The target is an HTH gntR-type domain-containing protein from Oceanidesulfovibrio indonesiensis: MAAFRKGATMALERESGLPLWRQVHGILLKEINGGVYRPGERLPSESSLSRRFRVARHTIRRALRSLQEAGVVRTERGRGSIIRDEV

The starting design is a 91-residue minibinder: SEIEEEFIVKGEVKNPFFSPDTLRDRLNYYLPFAIVKRKGKSVIVTAYTKRLIKRAIRRAAKEFKRGVRVEIRKTELKGFPAYSARVTLLQ

A model of the two together, with the target as the first chain:
């Protein structure tokens, strides 16, 4: 059985009524838990993520802040987001 | 709901200073972003990263050399996929 293209399943649903930052949070969380980014690894920059998701940088910042508050990432000196590796 | 992972952390059962309340407090300390609640003889830990939950549990058990049983289930927290671990002191 063939599935739809993977890229389509990772796309934002701009007409869903769900805020874009929440969708970005969810996609990144799924990727982190799925091993796309390893513990201790830095996430792509805000600019890179903004381009990838085609959203404003403030949307990316909100999503990253939400991931930080959730204990998924931490902010490193220089404002990068690092996937938490230690308790 | 379906158990995602289940395991034992080996340790002693005779440490009178390690109780469900002590376990809750230590897990809360290691995982300040998690929701940690005592339920009877168990402690329930909810957070978004299964690996950090497991590291915190092993660290607490090792610190006090206290054996525990751990059952982890997938759940949802604030609309996002999450994990809930039930940690029970071995008798």
């Amino acid at each position: 059985m063939a599935a739809f293209r993977k890229g389509a399943t990772m796309a934002l649903e701009r007409e869903s009524g769900l805020p874009l930052w929440r969708q970005v949070h969810g996609i990144l969380l799924k990727e982190i838990n799925g091993g796309v980014y390893r513990p201790g690894e830095r996430l792509p920059s805000e600019s890179s993520l903004s381009r990838r998701f085609r959203v404003a940088r403030h949307t990316i910042r909100r999503a990253l802040r939400s991931l930080q508050e959730a204990g998924v990432v931490r902010t490193e000196r220089g404002r990068g987001s690092i996937i938490r590796d230690e308790v | 709901s379906e158990i995602e992972e289940e395991f034992i952390v080996k340790g002693e059962v005779k440490n009178p200073f390690f109780s469900p309340d002590t376990l809750r407090d230590r897990l809360n300390y290691y995982l300040p972003f998690a929701i940690v609640k005592r339920k009877g003889k168990s402690v329930i830990v909810t957070a978004y990263t299964k690996r950090l939950i497991k590291r915190a549990i092993r660290r607490a058990a090792k610190e006090f050399k206290r054996g525990v049983r751990v059952e982890i289930r997938k759940t949802e927290l604030k609309g996002f996929p999450a994990y809930s671990a039930r940690v029970t002191l071995l008798q």

The target site combines helical residues, including Arg22, His25, Leu29, Asn33 and Ala70, with loop residues Pro39, Gly71, Val72 and Arg84 through Val87. Binder Tyr48 and Phe80 rest on the helical portion, while the binder's second helix meets the target's C-terminal stretch. All structures and binding effects here are predictions from evaluating modelled interfaces, not measurements.

## Candidate 1: F33Q/R55Q

Binder loop residue Phe33 contacts target Ala70, Gly71 and Arg84, and binder Arg55, in helix 2, hydrogen-bonds to the target's Asp85 backbone. The replacements are computed to be favorable, and this candidate becomes the current lead. Gln33 gives up Arg84, while Gln55 keeps the Asp85 bond, adds one to the target's Val87 backbone and lies against Glu86 and Val87. Better backbone pairing may outweigh a lost salt bridge between binder Arg51 and target Asp85, although neither replacement is tested alone.

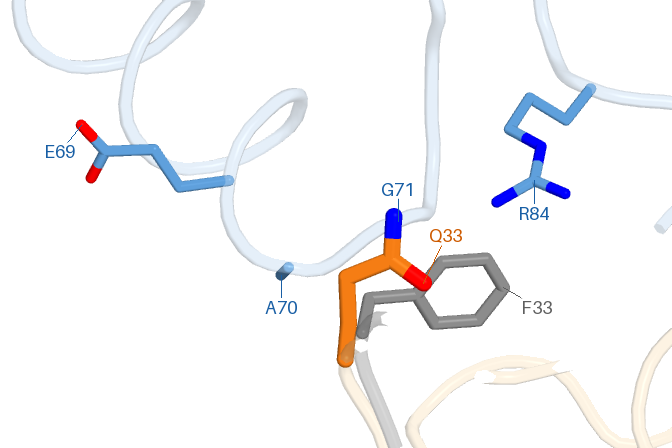
F33Q, with the old side chain gray, the new one orange, and target Glu69, Ala70, Gly71 and Arg84 blue. Each close-up shows one of several predicted models, with close polar atoms joined by dashes; the discussion ignores those that don't recur across predictions.

## Candidate 2: Q55L/F80R

Binder Gln55 bonds to the target's terminal backbone, and Phe80, in binder strand 5, covers target Arg22, His25 and Gly26. Predicted affinity is much lower, and no reliable binding pose emerges. Leucine cannot form side-chain hydrogen bonds, and arginine may be repelled by target Arg22.

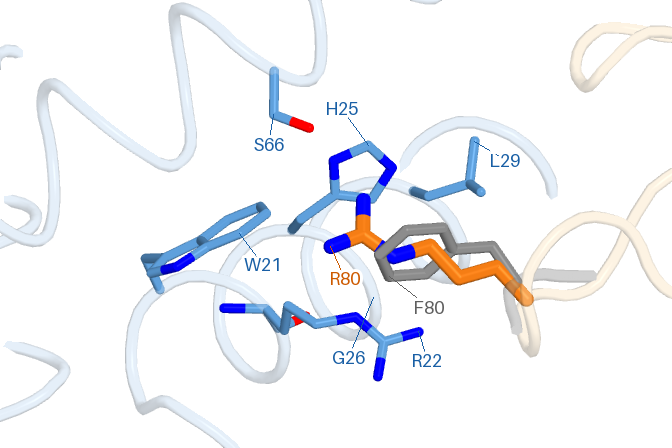
F80R overlaid on the lead's pose, near target Arg22, His25 and Gly26.

## Candidate 3: T49N/R51W

Binder loop residue Thr49 grazes target Asn33 and Val72. Binder Arg51, in helix 2, contacts target Pro39 and Asp85 and bonds to the Arg84 and Asp85 backbone. The pair is computed to be unfavorable. Asn49 makes only light contact, and Trp51 retains the packing without the hydrogen bonds, a loss that may outweigh contacts gained elsewhere.

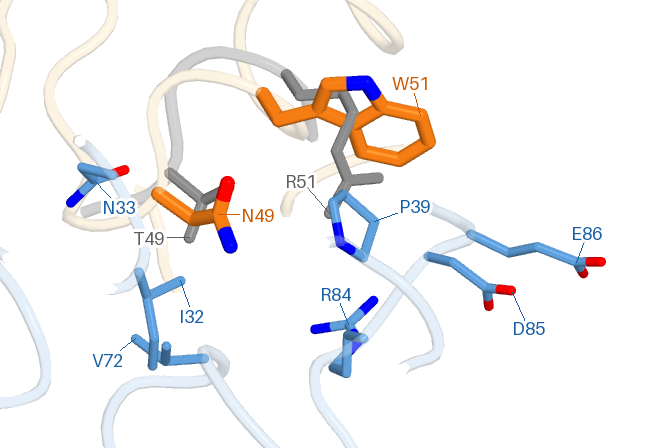
R51W and T49N among target Asn33, Pro39, Val72, Arg84 and Asp85.

## Candidate 4: Y48K/R51S

Binder Arg51 changes together with loop residue Tyr48, which sits on target Leu29, Ala70 and Val72 and bonds through its backbone to Asn33. The computed effect is strongly unfavorable, leaving the binder's placement uncertain. Lysine probably suits this nonpolar patch poorly, and serine may be too short to reach arginine's partners.

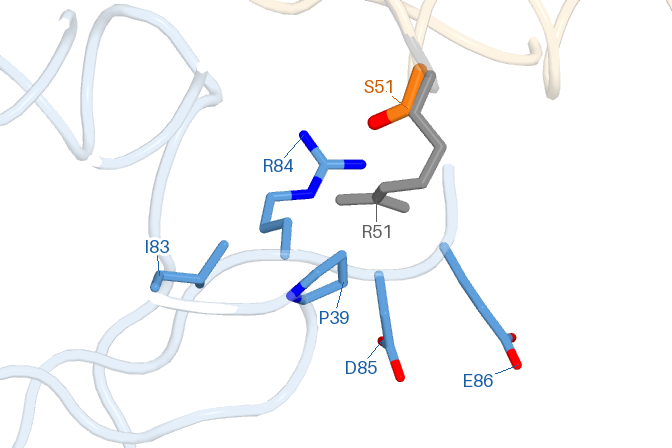
R51S superimposed on the lead's pose, beside target Pro39, Arg84 and Asp85.

## Candidate 5: Y30L/R59L

Binder Tyr30 in helix 1 and Arg59 in helix 2 both touch target Val87. With leucines here, predicted affinity is lower. Both only brush Val87, and binder Gln55 loses its bond to target Asp85 and its contact with Glu86. The longer originals may help hold the target's terminus in place.

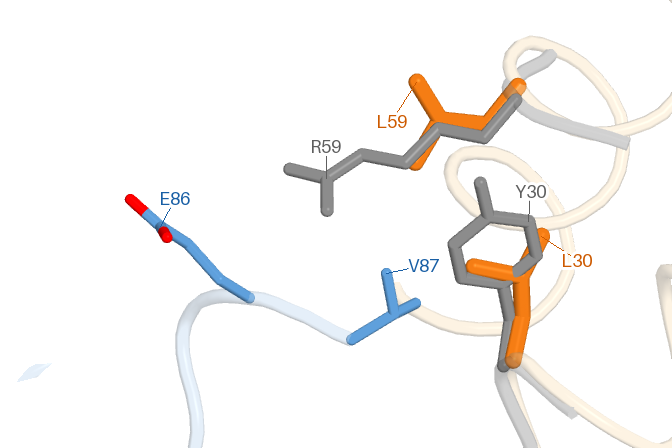
R59L and Y30L around target Glu86 and Val87.

## Candidate 6: R51H/Y83F

Binder Arg51 spans target Pro39, Arg84 and Asp85, whereas Tyr83, in binder strand 5, scarcely reaches target Asn33. Predicted affinity is higher, and both replacements join the current lead. His51 keeps the Pro39 contact and the Arg84 backbone bond, and Phe83 settles against Asn33. Binder Thr49 now meets target Val72, and the binder's Lys50 backbone bonds to Asn33. Closer seating around Asn33 may explain the pair's benefit.

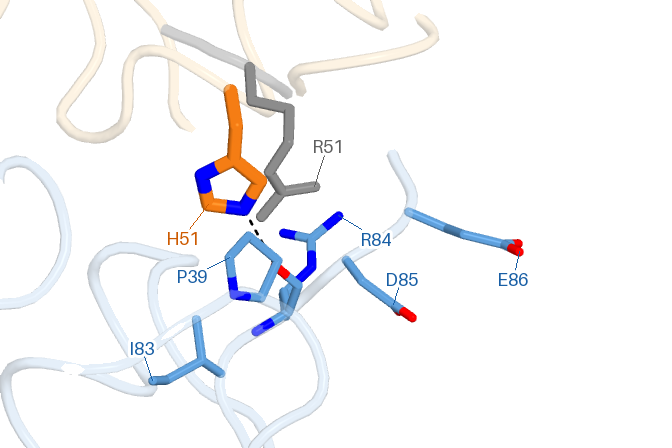
R51H beside target Pro39, Arg84 and Asp85.

## Candidate 7: Y48L/F83A

Binder Tyr48 covers target Leu29 and Ala70, and binder Phe83 leans on target Asn33. Removing both rings is computed to be highly unfavorable, with no dependable pose. The smaller side chains probably leave this surface underfilled.

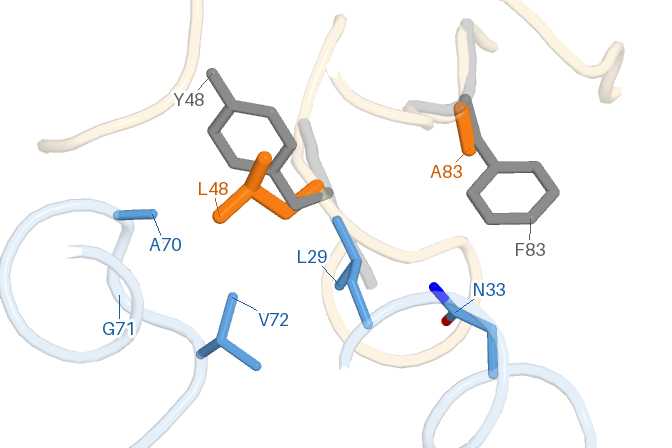
Y48L and F83A placed on the lead's pose, facing target Leu29, Asn33 and Ala70.

## Candidate 8: K50Y/L52W

In binder helix 2, the Lys50 backbone bonds to target Asn33, and Leu52 lies along target Arg84 through Val87. Predicted affinity falls sharply. Tyr50 preserves the backbone bond, but Trp52 shifts toward target Gly71 and Val72 and bonds to the Arg84 backbone. Binder His51 and Gln55 lose their hydrogen bonds to the target, suggesting that the bulky indole disturbs its neighbors.

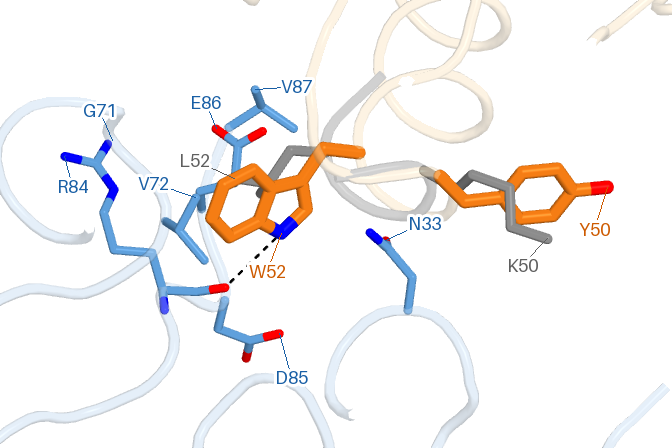
L52W and K50Y with target Asn33, Gly71, Val72 and Arg84.

## Candidate 9: L31M/L52V

Binder loop residue Leu31 skims target Val87, at the end of the stretch held by binder Leu52. This candidate has far lower predicted affinity. Met31 finds no lasting contact, Val52 only grazes target Arg84 and Val87, and binder Arg59 loses Val87. Valine is probably too short to fill leucine's space.

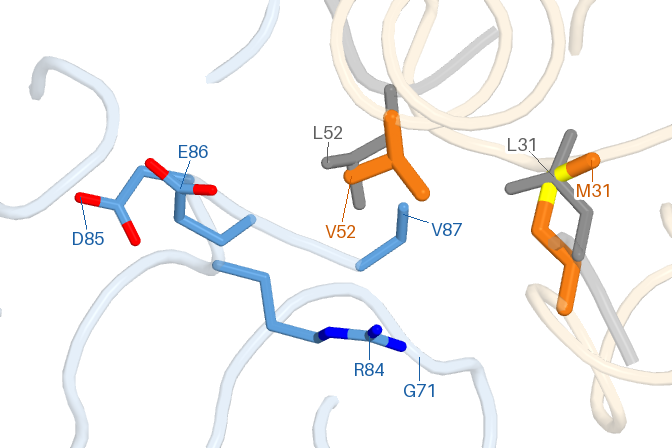
L52V and L31M near target Arg84 through Val87.

## Candidate 10: L52I/K78M

Binder Leu52 contacts the target's terminal stretch, and the backbone of binder loop residue Lys78 bonds to target Arg22. The combination is computed to be unfavorable. Met78 retains that bond, while Ile52 loses contact with target Asp85. Binder His51 switches its bond to Asp85, and the bonds from binder Lys50 to target Asn33 and binder Gln55 to target Val87 disappear. Isoleucine's branching near the backbone may alter the helix's fit.

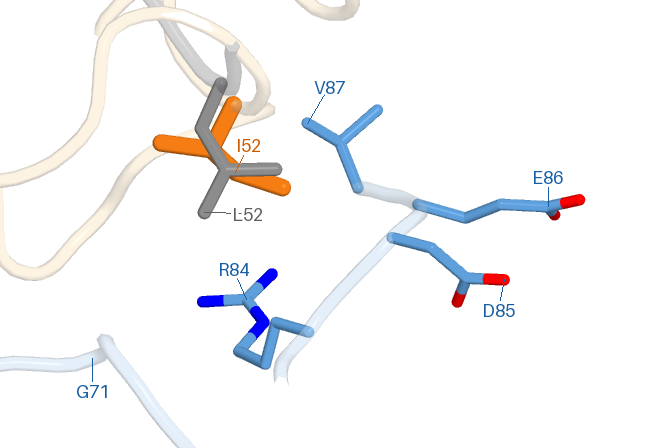
L52I beside target Gly71 and Arg84 through Val87.

## Candidate 11: L52E/F80V

Binder Leu52 rests on target Arg84 through Val87, and binder Phe80 on target Arg22 and His25. Predicted affinity is much lower, and the complex cannot be modelled with confidence. Glutamate would bring negative charge near target Asp85 and Glu86, while valine would offer less surface than the ring; either could contribute.

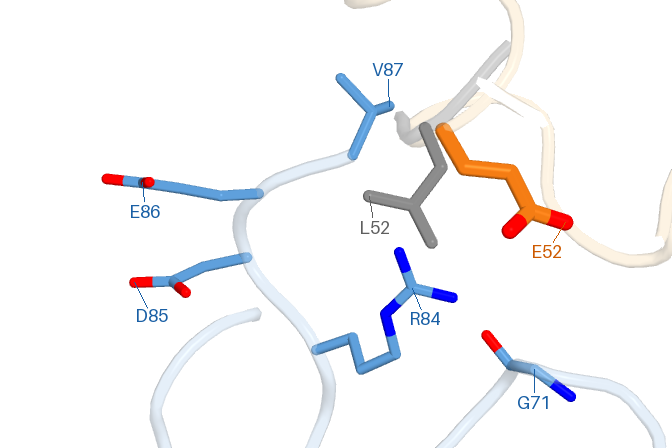
L52E overlaid on the lead's pose, near target Arg84 through Val87.

## Candidate 12: Y48F/L52F

Binder Tyr48 contacts target Leu29 and Ala70, and binder Leu52 the terminal stretch. The two phenylalanines are computed to be strongly unfavorable. Both keep their predecessors' partners, while target Val87 exchanges binder Tyr30 for Leu31. The contacts do not explain so large a penalty.

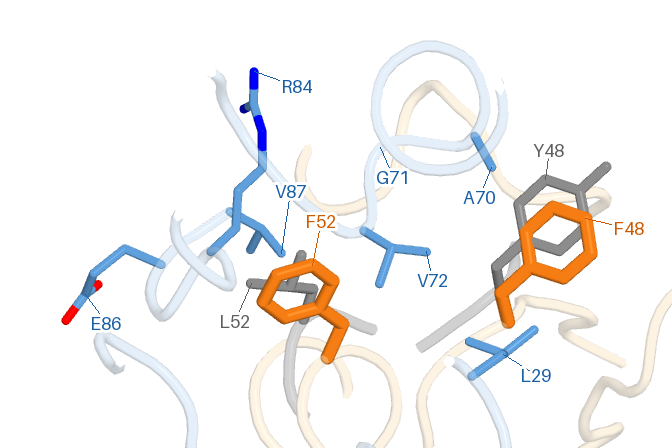
L52F and Y48F with target Leu29, Ala70, Arg84 and Val87.

## Candidate 13: F80M/P81V

In binder strand 5, Phe80 meets target Arg22 and His25, and Pro81 meets target Lys30. Replacing them lowers predicted affinity greatly. Met80 keeps the same partners, but Val81 leaves Lys30 and only brushes target Leu29. Losing the flat aromatic face or proline's backbone restraint may be responsible.

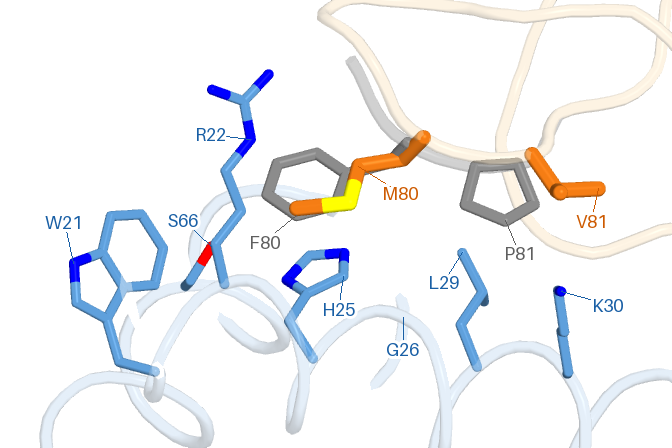
F80M and P81V facing target Arg22, His25, Leu29 and Lys30.

## Candidate 14: A56L/G79N

Binder Ala56, in helix 2, lightly touches target Val87, as binder loop residue Gly79 does target Arg22. The change is computed to be very unfavorable. Both new residues remain peripheral; binder Arg59 trades packing on Val87 for a bond to its backbone, and binder Phe80 regains target Gly26. These shifts offer no clear explanation, though larger residues might strain the binder itself.

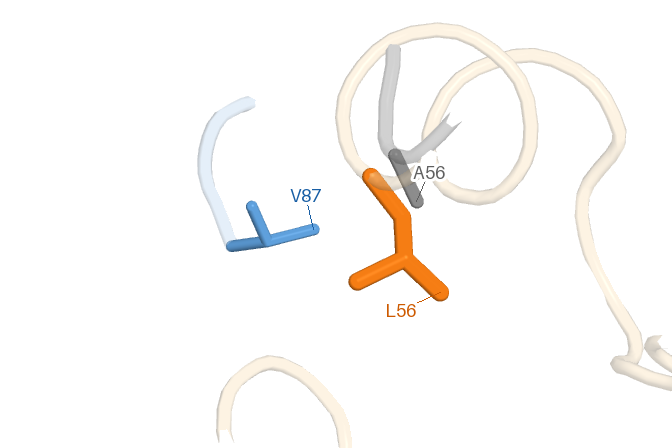
A56L near target Val87.

## Candidate 15: T49V/T75S

Binder Thr49 sits against target Val72, while Thr75, in binder strand 4, has no persistent target contact. The pair is computed to be favorable and is carried into the current lead. Val49 stays on Val72, Ser75 still lacks a steady partner, and binder His51 exchanges its bond to target Arg84 for contact with Asp85. A methyl in place of threonine's hydroxyl plausibly suits nonpolar Val72, although a contribution from T75S cannot be excluded.

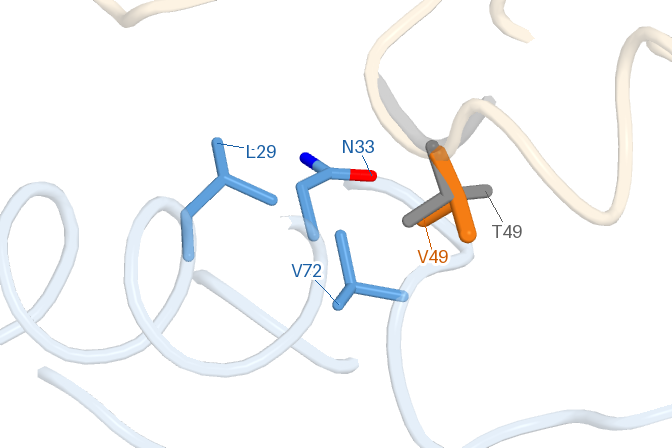
T49V with target Leu29, Asn33 and Val72.

## Candidate 16: V49K/F83Q

Binder Val49 and Phe83 contact target Val72 and Asn33, respectively. Predicted affinity is far lower, with no well-defined pose. Burying charged or polar groups in place of these hydrophobic side chains is probably costly.

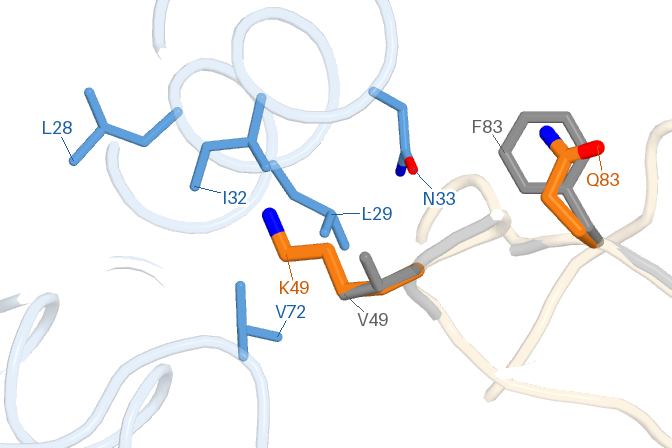
V49K and F83Q superimposed on the lead's pose, near target Leu29, Asn33 and Val72.

## Candidate 17: L52D/R59W

Binder Leu52 lines target Arg84 through Val87, and binder Arg59 also touches Val87. These replacements are computed to be strongly unfavorable and yield no trustworthy pose. Aspartate may sacrifice packing and repel target Asp85 and Glu86, while the effect of Trp59 cannot be separated.

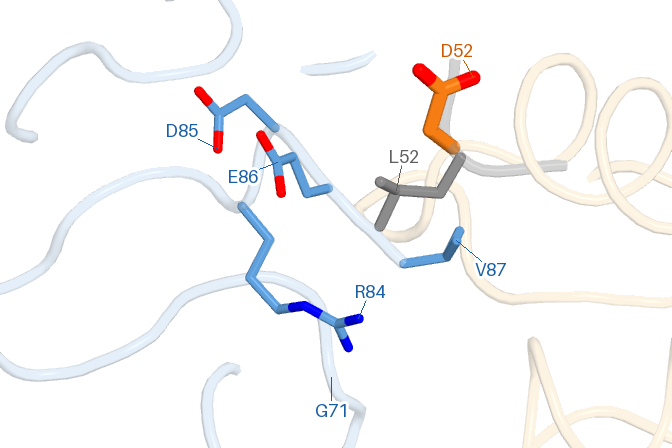
L52D placed on the lead's pose, beside target Arg84 through Val87.

## Final design and target preferences

The best design is candidate 15, carrying F33Q/T49V/R51H/R55Q/T75S/Y83F, with a confidently modelled interface and much higher predicted affinity than the start: SEIEEEFIVKGEVKNPFFSPDTLRDRLNYYLPQAIVKRKGKSVIVTAYVKHLIKQAIRRAAKEFKRGVRVEIRKSELKGFPAFSARVTLLQ

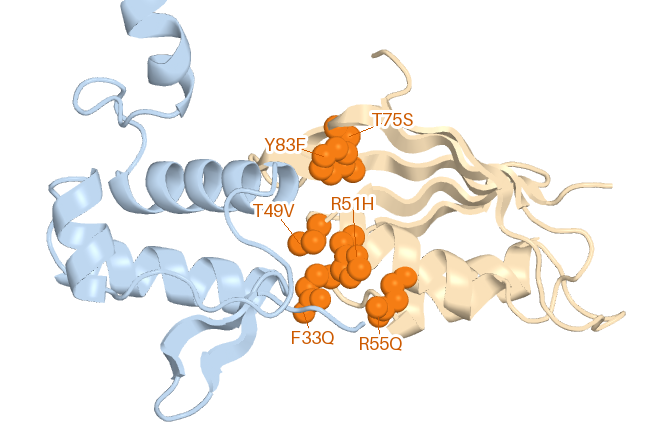
The final complex, with the target pale blue, the binder pale orange and side chains that differ from the start as orange spheres.

Across the target's helices and adjoining loop, the predictions favor aromatic and nonpolar binder residues: Tyr48 on target Leu29 and Ala70, Val49 on Val72, Phe80 on Arg22 and His25, Pro81 on Lys30, and Phe83 on Asn33. Target Asn33 also hydrogen-bonds to the binder backbone at positions 48 and 50.

Along the target's terminal stretch, they favor leucine at binder position 52, where every candidate with a smaller, larger, differently branched or acidic residue fares worse. Around it, binder Gln55 supplies an amide for bonding to the target backbone, His51 sets a compact ring against target Pro39 and Asp85, and the binder's long Tyr30 and Arg59 side chains reach target Val87.

The predictions argue against adding charge at the binder's hydrophobic contacts, removing its aromatic rings at positions 48, 80 and 83, or enlarging Ala56 and Gly79 together. Because all replacements come in pairs, each single-position preference remains an inference.